# Design review: a minibinder against an anti-sigma factor antagonist

The binder covered a mostly helical surface on an anti-sigma factor antagonist from an Acidobacteriota bacterium, where a hydrophobic patch lay among positively charged side chains. The starting design, 90 residues long, met this surface with three β-strands and a loop.

Target sequence: MGSQTMPLEITQRETNGIYLLALKGRLVLGQENGGLLAMTDNLLASGATRIVINLEQVNYVDSAGLGALIEIHRKTKAKGGGLKLCNLGPNLRRALEIARLLPIFETCPTETAAVASF

Starting binder sequence: SKSNKKWKIRLEIKKDDGIWYVVPVIYDGDGDPLYAGRFEFENITEKDLERVLKFVEKVLDKYGASKEDRKAFKKEAKKLRKEFKKLLKQ

A model of the two together, with the target as the first chain:
Amino acid sequence: MGSQTMPLEITQRETNGIYLLALKGRLVLGQENGGLLAMTDNLLASGATRIVINLEQVNYVDSAGLGALIEIHRKTKAKGGGLKLCNLGPNLRRALEIARLLPIFETCPTETAAVASF
Amino acid sequence: SKSNKKWKIRLEIKKDDGIWYVVPVIYDGDGDPLYAGRFEFENITEKDLERVLKFVEKVLDKYGASKEDRKAFKKEAKKLRKEFKKLLKQ
């Protein structure tokens, strides 16, 4: 399947050593070849440990997308930092609830709240 | 680490708003999630359930499940099959 049918756009910003990744589209790419995982691996390799993922513009997640979030959570935790999620829409929040992952992830209403909670 | 802690394997099936969900979750020995799935079906069959269970076995292979963890999976799969049959009678 070509990349044109399932693009995930990722915008990266940084503030006070915290990396903010704003995602737009569908979170359905696999962990091995996903742009999100490649970007977070690069951040972690460069010394980043604290990541905020803004999900405001994410409208769908499948099992591969859940796996990507779990992998980032585990990798940031292993480096002594953490992953925070913010701006969860009702569909994505429901997906996390169904998979029993909502208590595992730290979720914040906004990017500002997520940054402040570090 | 040399932890003797077993993985925790949760296999759930539920119906919500007309959609069937099969939800396998695997936690490592420290209680952190290792894998989570969410499989959706409009009309789930026994064959669909078995396909999900076979997929989870491959996940166990990928993450190097111990013999003990595999026995735990078989036990949870048996519970899931019983729950599935119970839900079909409702």

Binder Y21, V23, P33, A36 and R38 covered the patch formed by target I70, A95, I98, A99, L101 and I104. Around it, binder E12 paired with target R100, binder D16 with target R94, and binder D28 and D32 with target R74.

All structures and outcomes here were computed rather than measured, so every effect on binding is a prediction. Each mutant was built from the current lead, initially the starting design, and compared with it. Residues belong to the binder unless assigned to the target.

## K14R/Y21D/L34V

The calculation disfavored K14R/Y21D/L34V and gave it no reliable pose. In the lead, Y21 rested on target I98, L34 lay against target R74, and K14 sat near target R100. Aspartate replaced an aromatic ring with a charge beside a hydrophobic residue, and valine shortened the reach of position 34. Either could have contributed.

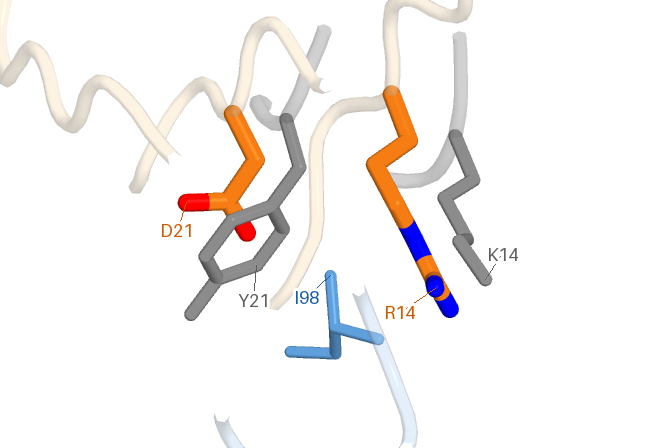
K14R and Y21D are shown near target I98, with old side chains in gray, new ones in orange and target residues in blue. Throughout, dashed lines are the polar contacts of just the one model drawn; some don't hold up in repeat predictions, and the text doesn't count them.

## V25T/P33W/R38T

V25T/P33W/R38T was also disfavored. P33 had fitted against target I70, L101 and I104, with a backbone hydrogen bond to target R74. R38 had hydrogen-bonded to target V61 and S63 and covered target A95 and I98, whereas V25 only grazed target A99. The mutant's placement was uncertain, but tryptophan may have been too bulky for the proline's site, and threonine too short to replace arginine's packing.

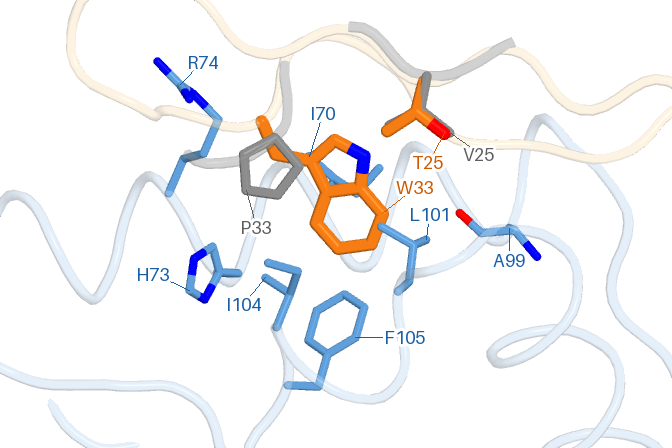
P33W and V25T are laid onto the lead's pose beside target I70, R74, A99, L101 and I104.

## E12Y/Y27E/D32W

The current lead was favored over E12Y/Y27E/D32W, for which no dependable complex emerged. E12 had formed a salt bridge with target R100, while D32 had bridged to target R74 and K77 and hydrogen-bonded to target H73. Uncharged aromatics cannot supply those ion pairs, a plausible cost. Y27 had made only marginal contact with target R100 and I104.

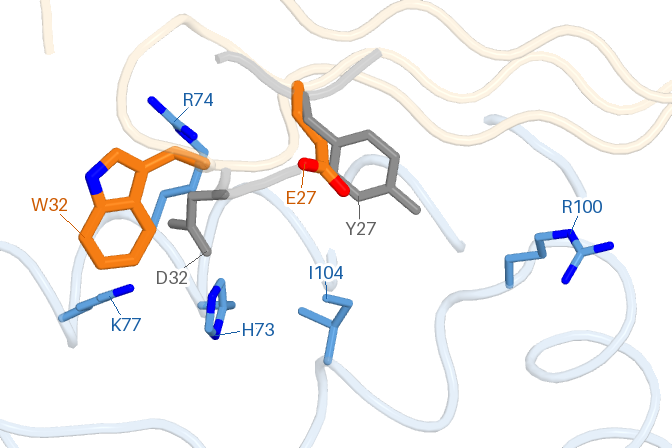
D32W and Y27E are superimposed on the lead's pose with target H73, R74, K77, R100 and I104.

## L34I/A36E/R38K

L34I/A36E/R38K came out disfavored, with its binding mode unresolved. All three mutations lay on the third strand, where L34 had met target R74 and A36 had met target L101. Glutamate may have brought an unpaired charge onto the hydrophobic patch. Lysine kept the charge of R38 but lacked the guanidinium group that had reached the backbone of target V61.

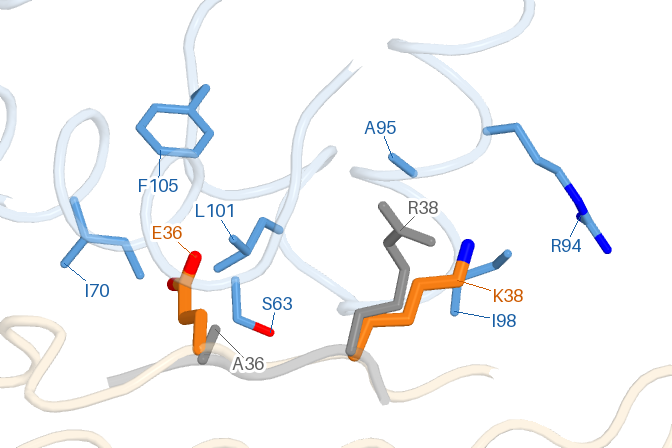
R38K and A36E appear on the lead's pose among target S63, I70, A95, I98 and L101.

## E12Q/K14W/A36W

The calculation went against E12Q/K14W/A36W and could not place it with confidence. Near target R100, the mutations removed both the like charge of K14 and the salt-bridging charge of E12. Tryptophan at position 36 also needed far more room than the alanine against target L101, so crowding was another possible cause.

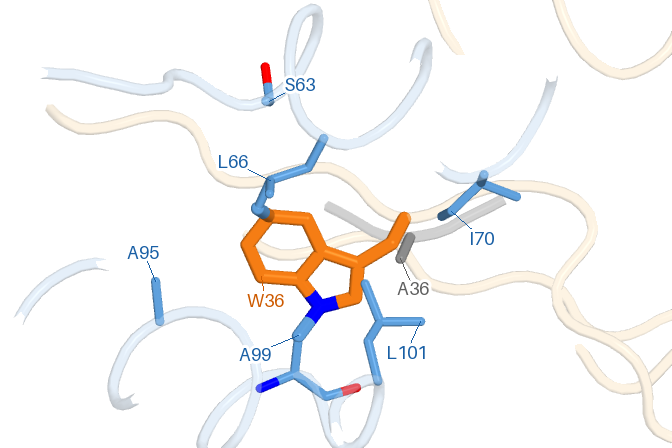
A36W is shown with target S63, L66, I70, A95, A99 and L101.

## E12D/A36P

E12D/A36P was disfavored and yielded no trustworthy pose. Aspartate retained the charge of E12 with less reach toward target R100. Proline, which lacks a backbone NH and fits poorly within β-strands, may have distorted the segment that held A36 against target L101.

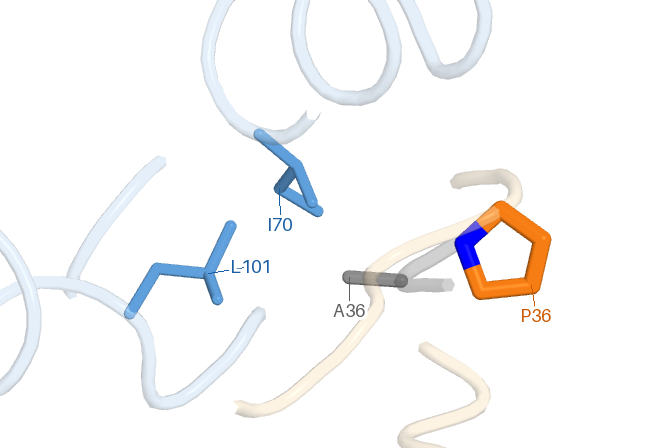
A36P is overlaid on the lead's pose next to target I70 and L101.

## D32K/L34E/Y35W

The calculation preferred the current lead to D32K/L34E/Y35W, whose position on the target remained unclear. D32K reversed a charge that had paired with target R74 and K77, probably turning attraction into repulsion. Glutamate at position 34 could in principle have paired with target R74, but did not rescue the combination. Y35 had only brushed target I70.

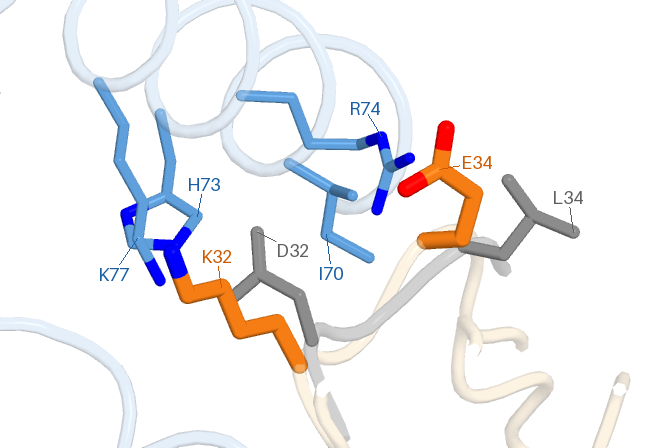
D32K and L34E are placed on the lead's pose near target I70, H73, R74 and K77.

## K14R/L34R

K14R/L34R was disfavored, and no convincing complex was modeled. Position 14 stayed positive near target R100, while L34R added a positive charge where leucine had leaned on target R74. Repulsion there was a reasonable suspect, although the mutations were not separated.

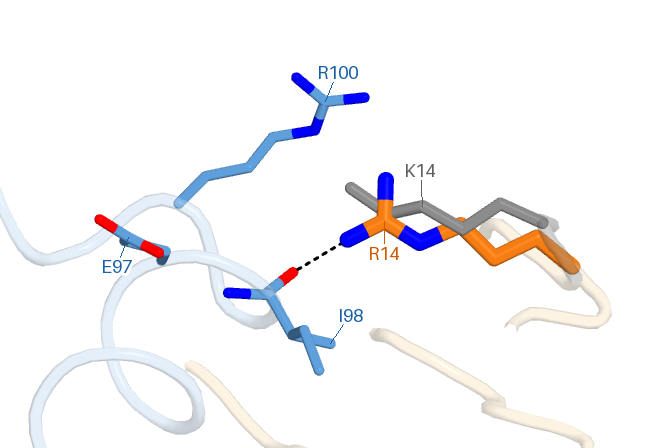
K14R is shown beside target E97, I98 and R100.

## K2N/A72I

K2N/A72I was neither favored nor disfavored, so the starting design remained the lead. Neither position 2, in a loop, nor position 72, in the second helix, contacted the target consistently before or after mutation. P33 lost its contact with target L101 at no apparent cost.

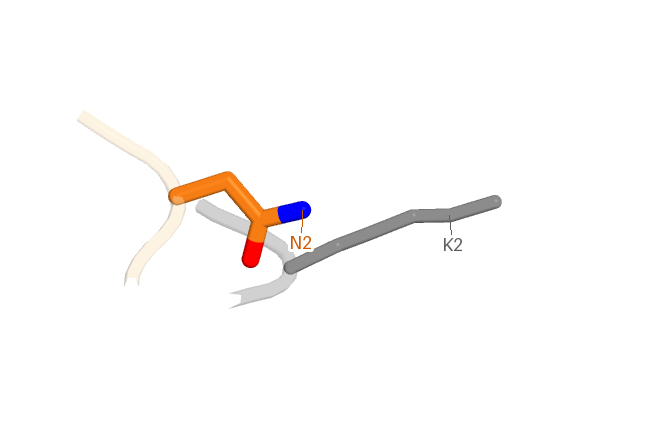
K2N is shown with the old binder laid onto the new pose and no target residue close enough to draw.

## K14R/R38L

The calculation strongly favored K14R/R38L, which became the current lead. L38 gave up arginine's hydrogen bond to the backbone of target V61, but kept its own backbone hydrogen bond to target S63 and the packing against target A95 and I98. R14, like the lysine before it, sat near target R100.

Leucine probably suited this nonpolar site because it covered the surface without partly burying a charge. The earlier threonine and lysine mutants fitted that reading, one being short and polar and the other charged, though both carried additional mutations. R38L was never tested alone, so a contribution from K14R could not be excluded.

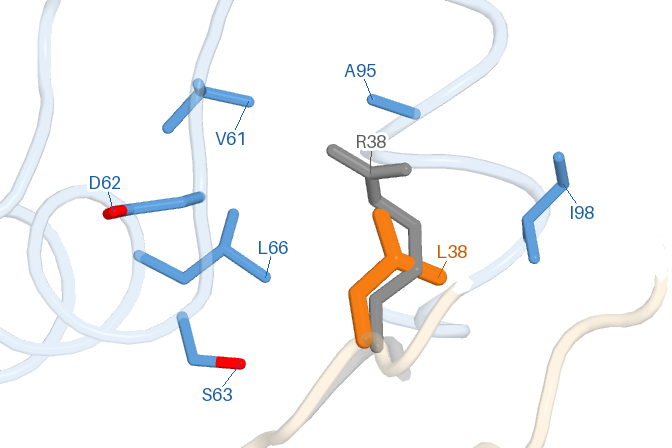
R38L is shown among target V61, D62, S63, L66, A95 and I98.

## S3P/Y35W/F39Y

The calculation was essentially indifferent to S3P/Y35W/F39Y, and it was not carried forward. P3 made no lasting target contact, while W35 and Y39 skimmed target I70 and S63, respectively, as their predecessors had. V23 and L38 lost contact with target I98, and A36 with target L101, yet the outcome did not reflect these losses.

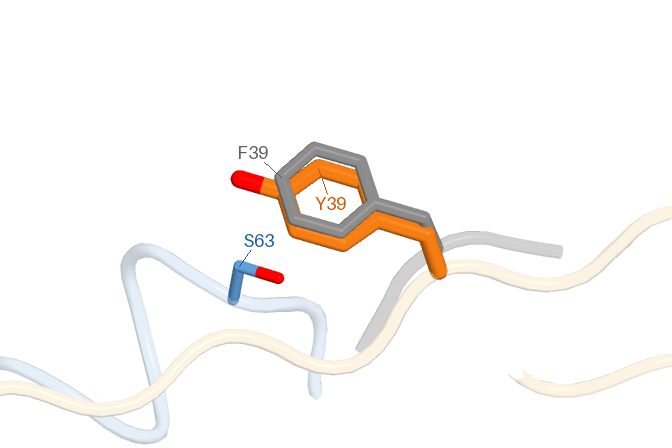
F39Y is shown next to target S63.

## Y21E/P33S

Y21E/P33S was heavily disfavored and had no reliable bound arrangement. Y21 had covered target I98, and P33 had nestled against target I70 and I104. Polar replacements likely weakened both hydrophobic contacts, and serine may also have loosened the loop whose backbone hydrogen-bonded to target R74.

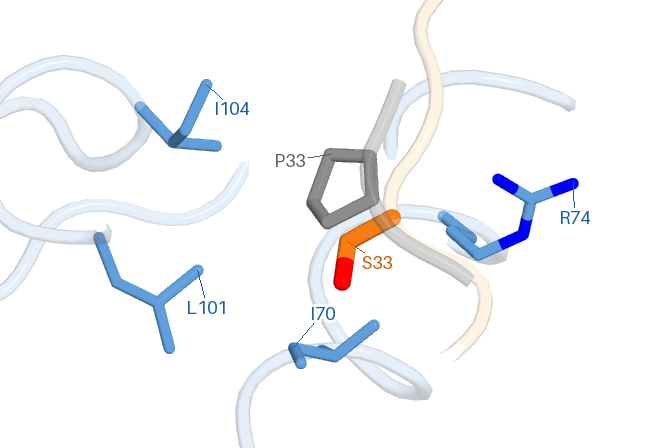
P33S is laid onto the lead's pose with target I70, R74, L101 and I104.

## D17Q/A36P/F39L

By a wide margin, the calculation disfavored D17Q/A36P/F39L. P36 lost alanine's contact with target L101, Q17 lost a faint contact with target R94, and L39 still only grazed target S63. Elsewhere, V23 left target I98 and Y63 came against target R74. Both mutants containing A36P fared poorly, consistent with proline disturbing the third strand, although neither isolated it.

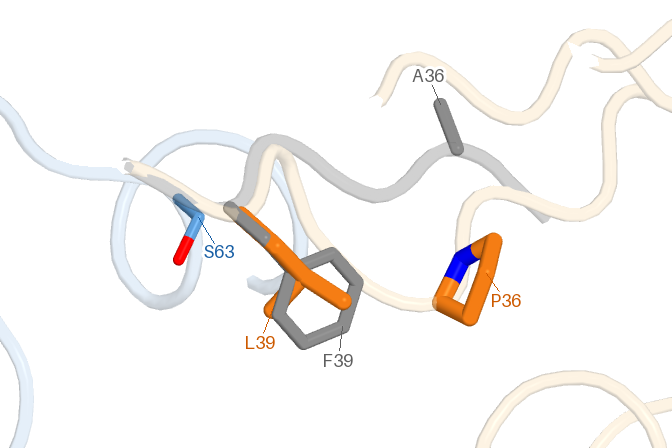
A36P and F39L are shown with target S63, the old binder laid onto the new pose.

## N43K/E46K/D61K

N43K/E46K/D61K was favored and took over as the current lead. Position 43, in a loop, and positions 46 and 61, in the first helix, had no persistent target contact in either design. On the first strand, however, R14 gained a hydrogen bond to the backbone of target I98, and both R14 and D16 packed against that residue. Any benefit was presumably indirect, since the contacts did not explain why added lysines helped against a positively charged site.

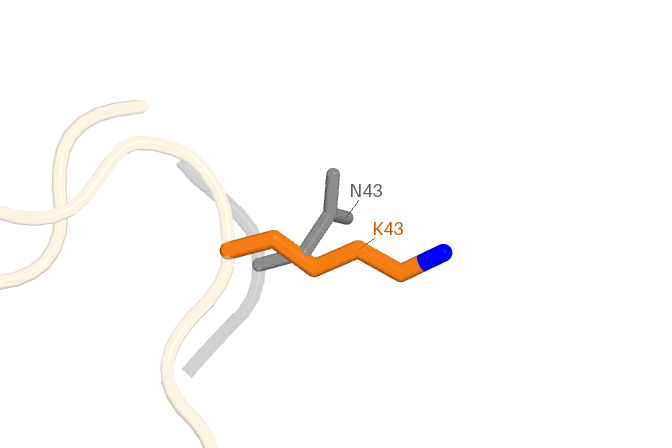
N43K is shown with no target residue near enough to be drawn.

## P33E/L38F

The calculation strongly disfavored P33E/L38F. E33 still touched target I104 but lost proline's contact with target I70 and the backbone hydrogen bond to target R74. Nearby, D28 and D32 lost their salt bridges to target R74, and D32 its hydrogen bond to target H73. This suggested that the loop's shape mattered more than an extra negative charge.

F38 kept leucine's contacts with target L66 and A95 but lost target I98 and the backbone hydrogen bond to target S63, perhaps because the ring displaced the strand. New contacts from R14 to target R100, Y35 to target S63 and A36 to target I70 did not compensate.

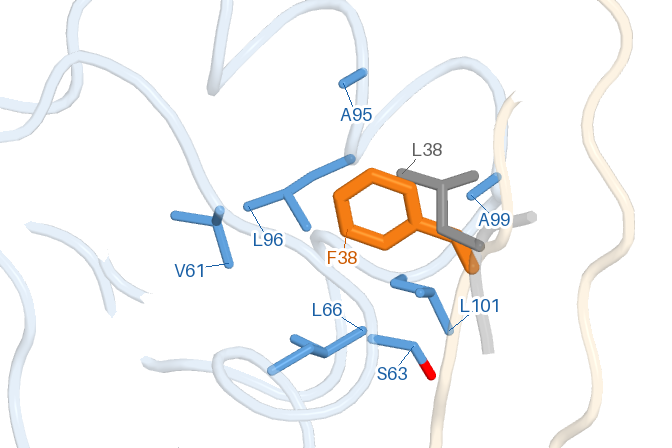
L38F is shown among target V61, S63, L66, A95, L96, A99 and L101.

## V22I/F39Y/F84A

The calculation favored V22I/F39Y/F84A, making it the current lead. Y39 settled against target S63, which phenylalanine had scarcely reached, and neighboring L38 gained contact with target A99. Position 22, on the second strand, and position 84, in the second helix, remained without steady target contacts but may have adjusted the binder's internal packing. F39Y had also appeared in a neutral mutant, so it could not be credited alone.

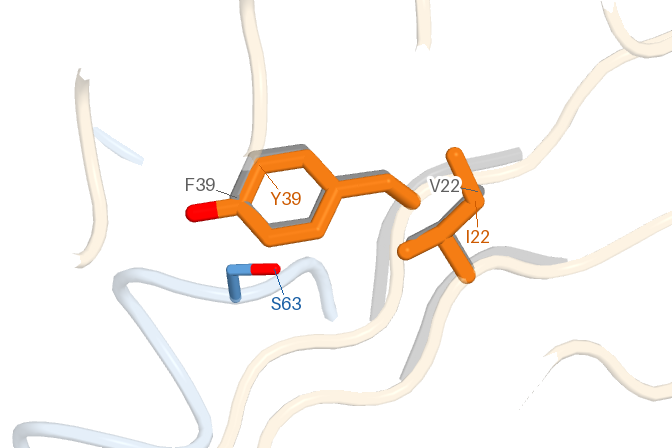
F39Y and V22I are shown with target S63.

## The final design

The last mutant was the best overall and was strongly favored over the start. It carried K14R/V22I/R38L/F39Y/N43K/E46K/D61K/F84A, and its interface was predicted with confidence.

Final binder sequence: SKSNKKWKIRLEIRKDDGIWYIVPVIYDGDGDPLYAGLYEFEKITKKDLERVLKFVEKVLKKYGASKEDRKAFKKEAKKLRKEAKKLLKQ

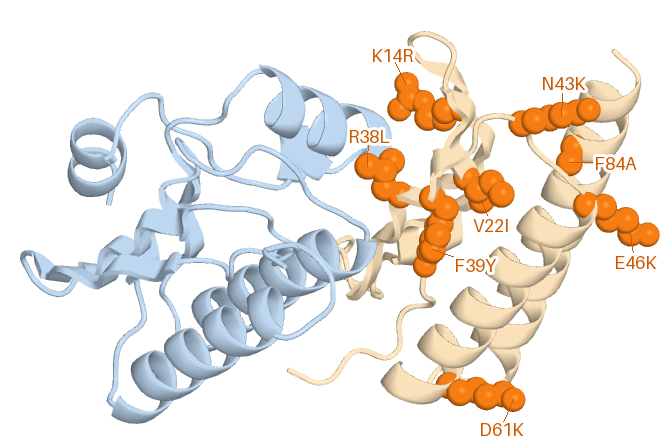
The whole final complex is shown with the target in pale blue, the binder in pale orange and side chains that differ from the start as orange spheres.

## What this target wants from a binder

The predictions favored closely fitting, largely nonpolar side chains over the hydrophobic patch. L38 covered target L66, A95, I98 and A99 while its backbone hydrogen-bonded to target S63, against which Y39 rested. Small A36 met target L101, aromatic Y21 met target I98, V23 met target A99, and rigid P33 met target I70 and I104.

Around the patch, the favored designs kept acids opposite the target's basic residues: E12 for target R100, D16 for target R94, D28 for target R74, and D32 for target R74 and K77. L34 added nonpolar contact with target R74. R14 hydrogen-bonded to the backbone of target E97 and I98 despite the nearby charge of target R100.

The predictions disfavored mutants that put an acid at position 21, replaced E12, D32, P33 or L34, or put proline, charge or bulk at position 36. At position 38, designs with leucine were preferred to those with charged, small polar or aromatic side chains. Because every mutant combined mutations, these positional preferences remain inferences.